# A nanobody against a RidA family protein

The target is a RidA family protein from Pseudomonadota.

Target sequence: MTLTTKVKISSGGAYESVFGYSRAVKADNQLHISGTCATPDFEKADAYEQTKSIMNTIASVIQQADMEMEDVVRTVVYVRDINDAEKVAKAHLETFGTIRPASTIVQVDSMLRTWQRVEIETYAIR

The site consists largely of loops, with adjoining helix and strand, and mixes hydrophobic, polar and charged residues. The binder is a nanobody, numbered sequentially along its chain rather than by an antibody scheme.

Starting sequence: EVQLVESGGGLVQPGRSLTLSCAASGFDDDDDDMGWYRQAPGKQRELVALILIDLTDYADSVKGRFTISRDNAKNSIYLQMNSLRPEDTALYYCAKLNPDDNVPAEDAAAYWGQGTQVTVSS

All structures and effects on binding are computed predictions, presumably reasonable but unmeasured. Each variant makes substitutions in the parent sequence, the best binder so far, and is compared with it.

## Variant 1

L52I and D57L alter CDR2, and D100T and D101Y alter CDR3. The starting design has no reliable placement, so the original contacts are unknown. Predicted binding is weaker. The variant also lacks a dependable pose, leaving the loss unexplained, and is set aside.

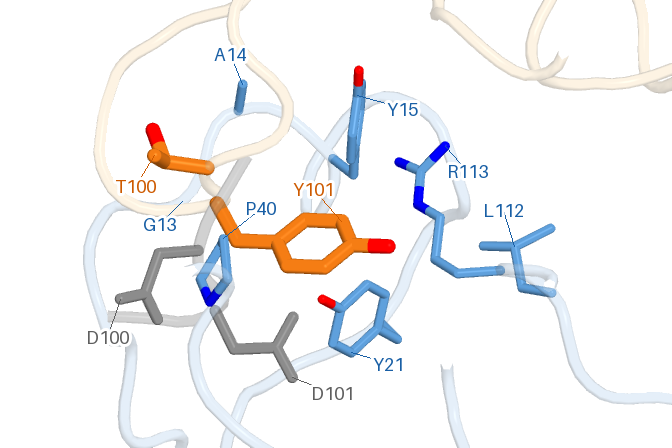
D101Y and D100T, old side chains in gray and new in orange, with target residues including Tyr15, Tyr21 and Pro40 in blue. In every panel, a dashed line is a polar contact in that particular model; the text follows the consensus of the predictions, so the two can differ.

## Variant 2

D28S and D30R remove acids from CDR1, while V103L enlarges a CDR3 side chain, all at positions without known partners. Predicted binding is essentially unchanged. No convincing interface emerges, and the parent sequence stays.

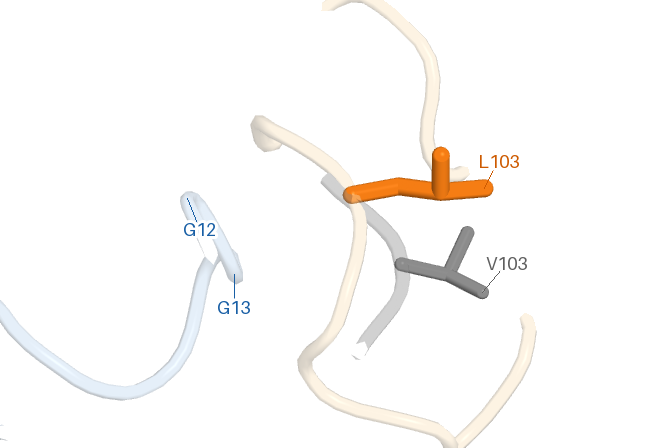
V103L with target Gly12 and Gly13.

## Variant 3

I53F puts an aromatic ring in CDR2, and N98R and P99G add charge and flexibility to CDR3. Again, the old contacts are unknown. The combination is predicted to strengthen binding and becomes the parent sequence.

In the pose that now appears, binder Phe53 rests against target Phe19 and Leu112, Arg98 meets target Pro40, and Gly99 grazes target Arg113. The ring plausibly anchors CDR2 by covering hydrophobic surface, although its contribution is not isolated.

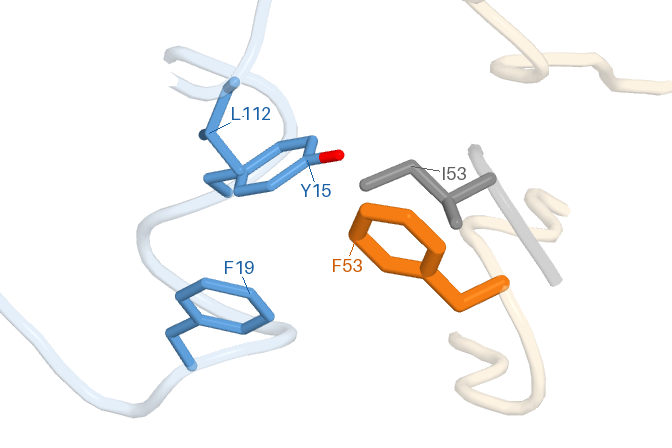
I53F with target Tyr15, Phe19 and Leu112.

## Variant 4

D101E, N102F and A105P all lie in CDR3. Beforehand, Asp101 contacts target Tyr15 and makes a backbone hydrogen bond to Ser11, Asn102 hydrogen-bonds to target Arg23, and Ala105 touches target Ala14 and bonds to the Gly12 backbone. Predicted binding is far stronger, and all three substitutions are carried forward.

Glu101 keeps the bond to target Ser11 and adds a salt bridge to Arg23, a hydrogen bond to Tyr21 and a backbone bond to Gly13. Its extra methylene probably brings the carboxylate within reach of its partners, despite the like charge of target Glu16 nearby. Phe102 lies against target Ser11, Arg23 and Thr57, and Pro105 stays on target Ala14. The gain belongs to the set.

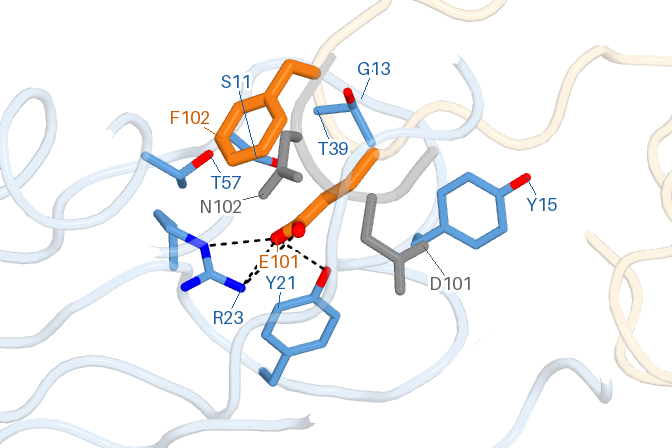
D101E and N102F with target Ser11, Tyr21, Arg23 and Thr57.

## Variant 5

D57I removes an acid that hydrogen-bonds to target Ser17 and touches Val18. F102L replaces the ring beside target Arg23, and P104V a proline skimming target Gly12 and Gly13. Together they are predicted to weaken binding greatly, and are dropped.

Val104 settles against target Gly12, but Ile57 loses the hydrogen bond and Leu102 scarcely reaches its neighbours. Leucine may be too small to stand in for the ring.

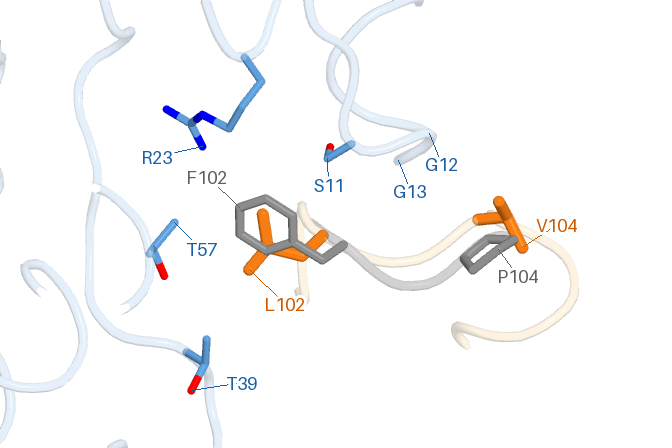
F102L and P104V with target Ser11, Gly12, Arg23 and Thr57.

## Variant 6

L55F enlarges a residue lying on target Val18 and Phe19, while P104Q and P105Y replace the prolines along target residues 12–14. Predicted binding is much weaker, so the parent sequence stands.

Phe55 keeps the same partners, and Gln104 and Tyr105 hydrogen-bond to the target backbone. However, Glu101 loses its bond to target Gly13, and Leu52 leaves target Ala14. The prolines may help hold CDR3 in shape.

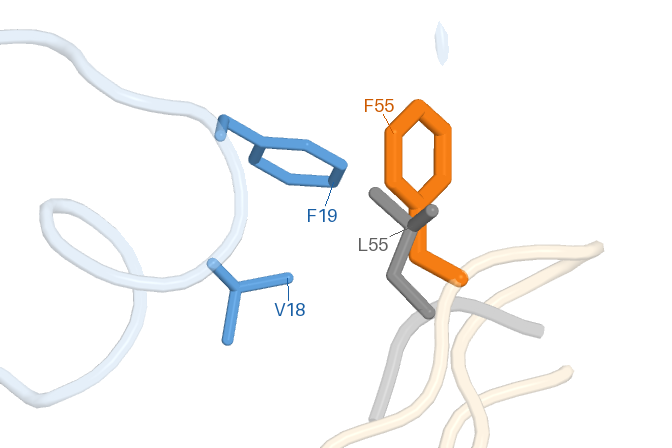
L55F with target Val18 and Phe19.

## Variant 7

D57K reverses a charge beside target Ser17 and Val18. G99A and V103T alter residues that only brush the target, around Pro40 and Gly13 respectively. The set is predicted to diminish binding sharply and is discarded.

Lys57 retains both partners, and the other positions remain marginal, so the contacts do not explain the loss. Charge or glycine's backbone freedom may matter.

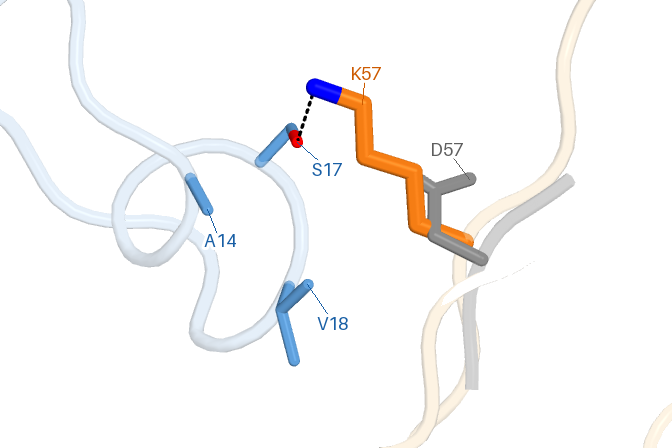
D57K with target Ala14, Ser17 and Val18.

## Variant 8

D33M removes a CDR1 acid bonded to target Tyr15 and Arg113, E101R reverses the charge facing target Arg23, and V103S changes a light contact with target residues 12–14. Predicted binding is far weaker, and none is kept.

The pose shifts, with Arg101 pairing with target Glu119, Met33 lying on target Ala14, Tyr15 and Val18, and Ser103 bonding to the target backbone. These contacts apparently cannot replace the salt bridges to the target's arginines.

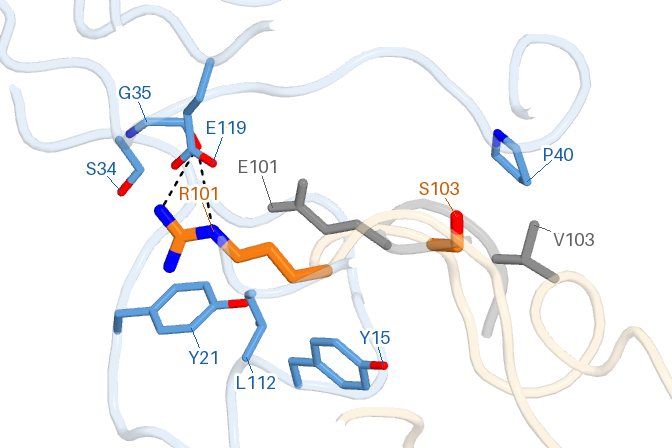
E101R and V103S with target Tyr15, Tyr21, Gly35 and Glu119.

## Variant 9

D31Y changes a residue with no stable partner, F53Y adds a hydroxyl to the ring among target Tyr15, Phe19, Leu112 and Arg113, and D100P replaces a contact with target Pro40. The variant is predicted to weaken binding and is not retained.

Tyr53 hydrogen-bonds to the backbone of target Leu112 but loses the ring's other partners, suggesting that the hydroxyl fits poorly. Pro100 gains contact with target Ala14 and Tyr15, while Glu101 loses its bond to target Gly13.

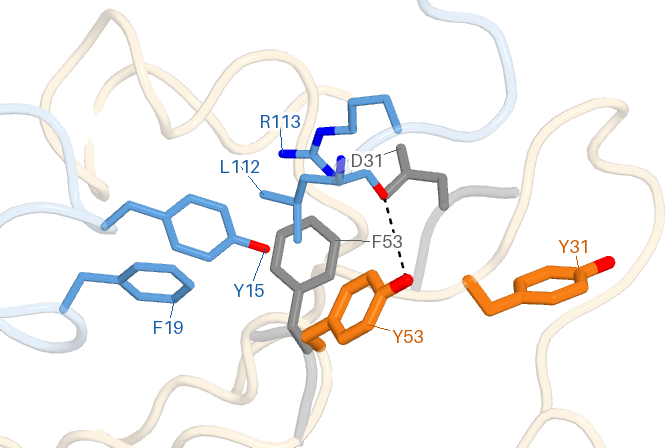
F53Y and D31Y with target Tyr15, Phe19, Leu112 and Arg113.

## Variant 10

D29F and D32N in CDR1 accompany D107L and A110D in CDR3. None of the old residues touches the target consistently. The substitutions are predicted to boost binding, and all enter the parent sequence.

Of the new residues, only Asn32 even grazes the target, at Arg113. Neighbouring Asp31, however, gains hydrogen bonds to target Arg113 and Thr114, while Asp30 releases target Thr114 and Asp28 no longer sits near the like charge of target Glu43. The benefit may be indirect, through a rearranged CDR1.

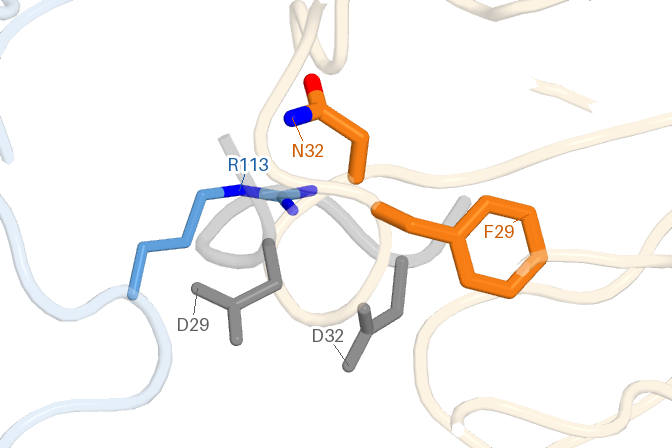
D32N and D29F with target Arg113.

## Variant 11

F53E and L55Y change the CDR2 residues covering target Phe19 and its neighbours, and V103I enlarges a valine near target Gly13. Predicted binding is much weaker, leaving the parent sequence in place. No reliable pose remains. A likely cause is the cost of burying a carboxylate on a largely hydrophobic patch.

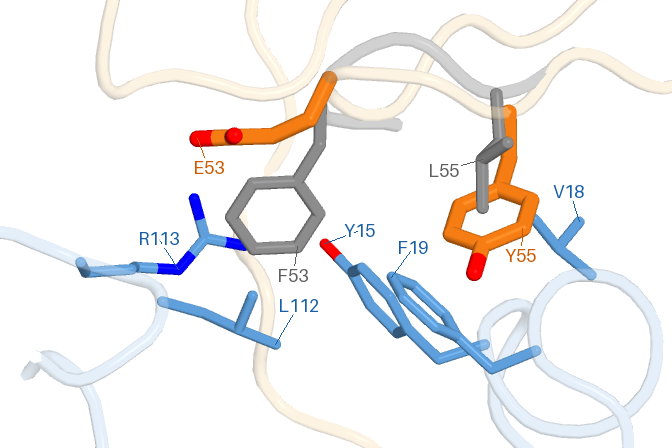
F53E and L55Y, overlaid on the parent's pose, with target Val18, Phe19 and Leu112.

## Variant 12

E101P removes the carboxylate held by target Tyr21 and Arg23, F102L the ring against target Ser11, Arg23 and Thr57, and V103T the valine skirting target Gly13. These changes are predicted to weaken binding severely and are rejected.

Pro101 meets target Ser11 and Tyr15 but forms no salt bridge, Leu102 holds only target Thr57, and Thr103 remains peripheral. Losing both contacts with target Arg23 probably contributes.

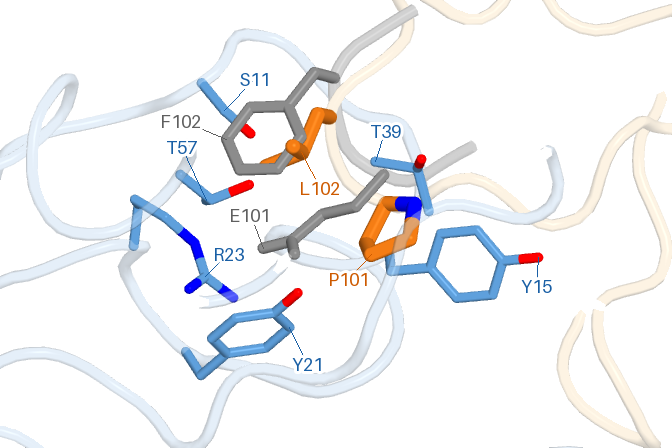
E101P and F102L with target Ser11, Tyr21, Arg23 and Thr57.

## Variant 13

D33S removes the acid paired with target Arg113, while F53M and F102Q replace the rings on target Phe19 and Arg23, respectively. Predicted binding is far weaker, and the parent sequence is kept. The binder can no longer be placed with confidence, perhaps because all three CDRs lose support at once.

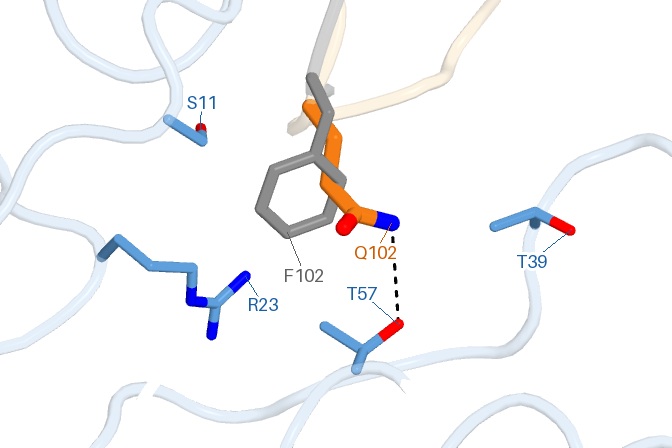
F102Q with target Ser11, Arg23, Thr39 and Thr57.

## Variant 14

G99M, E101Y and P105Y add bulk to CDR3, where glycine brushes target Tyr15, glutamate pairs with target Arg23 and proline touches target Ala14. They are predicted to diminish binding greatly and go no further.

Met99 and Tyr105 both contact target Ala14, and Tyr101 reaches the backbone of target Cys37, but the salt bridge disappears. Phe53 also loses target Tyr15, and Phe102 target Arg23, suggesting that the bulk displaces existing contacts.

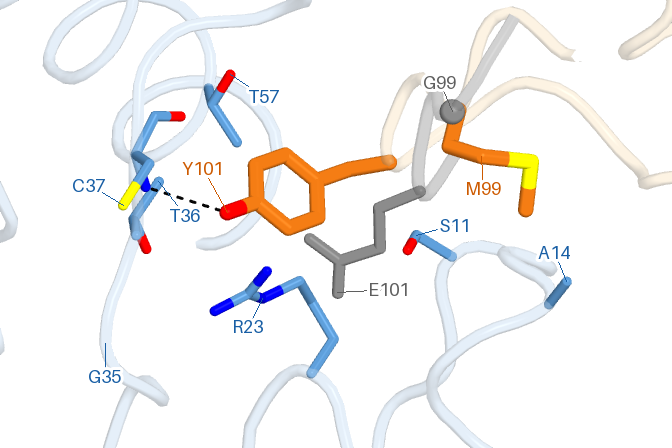
E101Y and G99M with target Ala14, Arg23, Thr36 and Cys37.

## Variant 15

L52Y enlarges a leucine on target Ala14, Tyr15 and Val18. R98H replaces an arginine now paired with target Asp41, and P105H the proline on target Ala14. Predicted binding is much weaker, and the variant is dropped.

His98 lacks the salt bridge, although His105 keeps its partner. Tyr52 spreads onto target Phe19 and Arg113 as Phe53 loses target Tyr15 and Phe19, so the adjacent rings may compete for one surface.

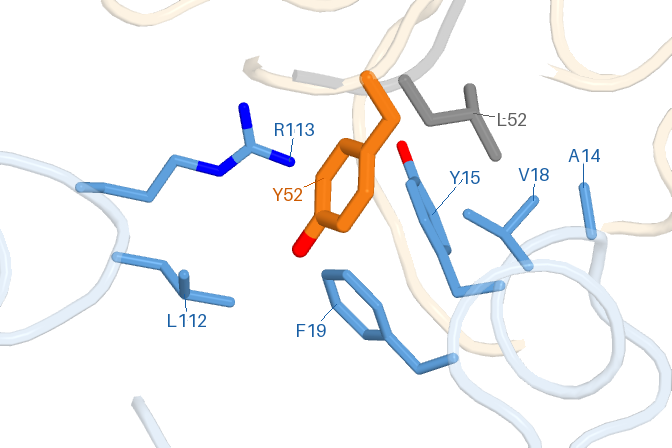
L52Y with target Tyr15, Val18, Phe19 and Arg113.

## Variant 16

F53V shrinks the side chain spanning target Tyr15, Phe19, Leu112 and Arg113, while E101P and F102L again replace the partners of target Arg23. The combination is predicted to weaken binding and is not adopted.

Val53 retains only target Leu112. Pro101 and Leu102 reach target Ser11 but not Arg23. These losses probably account for the decline, but not for its being milder than in variant 12.

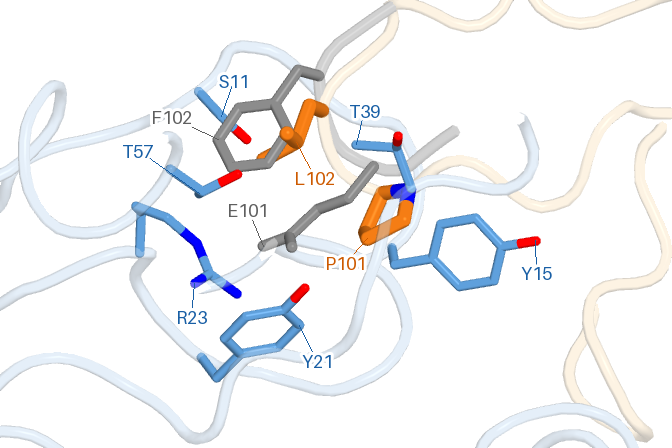
E101P and F102L with target Ser11, Tyr15, Arg23 and Thr57.

## Variant 17

D31Y replaces a residue bonded to target Arg113 and Thr114, R98D reverses the charge facing target Asp41, and F102D substitutes an acid for the ring on target Arg23. Predicted binding is far weaker, so the parent sequence remains.

Asp102 gains a salt bridge to target Arg23, but Asp98 forms none, and Tyr31 merely rests on target Thr114. The new ion pair seemingly cannot offset the lost polar bonds.

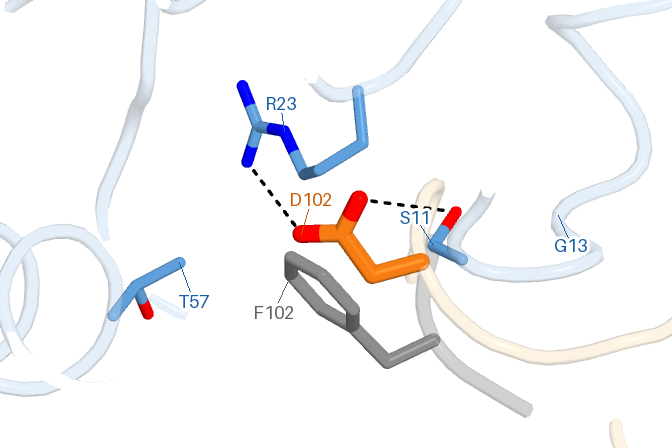
F102D with target Ser11, Gly13, Arg23 and Thr57.

## The resulting design and the target's preferences

The best design combines variants 3, 4 and 10: D29F, D32N, I53F, N98R, P99G, D101E, N102F, A105P, D107L and A110D. Its interface is modelled with confidence, and its predicted binding is far stronger than that of the start.

Final sequence: EVQLVESGGGLVQPGRSLTLSCAASGFDFDDNDMGWYRQAPGKQRELVALILFDLTDYADSVKGRFTISRDNAKNSIYLQMNSLRPEDTALYYCAKLRGDEFVPPELAADYWGQGTQVTVSS

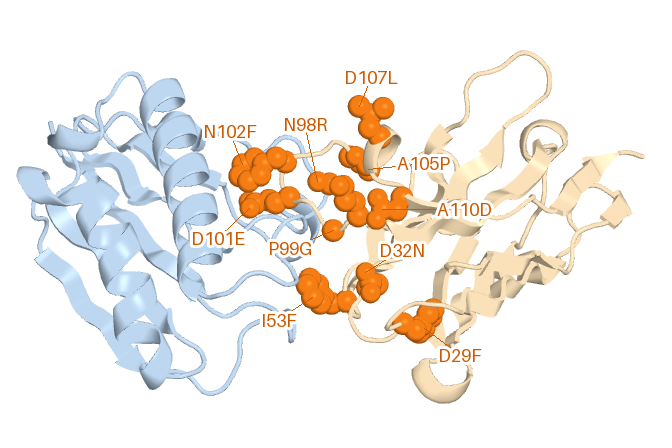
The final complex, with the target pale blue, the binder pale orange and side chains that differ from the start as orange spheres.

The predictions favor hydrophobic packing supported by matched charges. In CDR2, Leu52, Phe53 and Leu55 cover the target patch around Tyr15, Val18, Phe19 and Leu112. In CDR3, the preference is for glutamate at 101 to reach target Tyr21 and Arg23, phenylalanine at 102 beside it, arginine at 98 for target Asp41, and proline at 105 against target Ala14. In CDR1, aspartates at 31 and 33 engage the target's Arg113 loop.

Since substitutions come in groups, individual preferences remain inferences. With that caution, the predictions disfavor polar or smaller residues at binder positions 53 and 102, loss of the charges at 33, 98 and 101, and added bulk at 52, 55, 99 and 105, even where new contacts appear.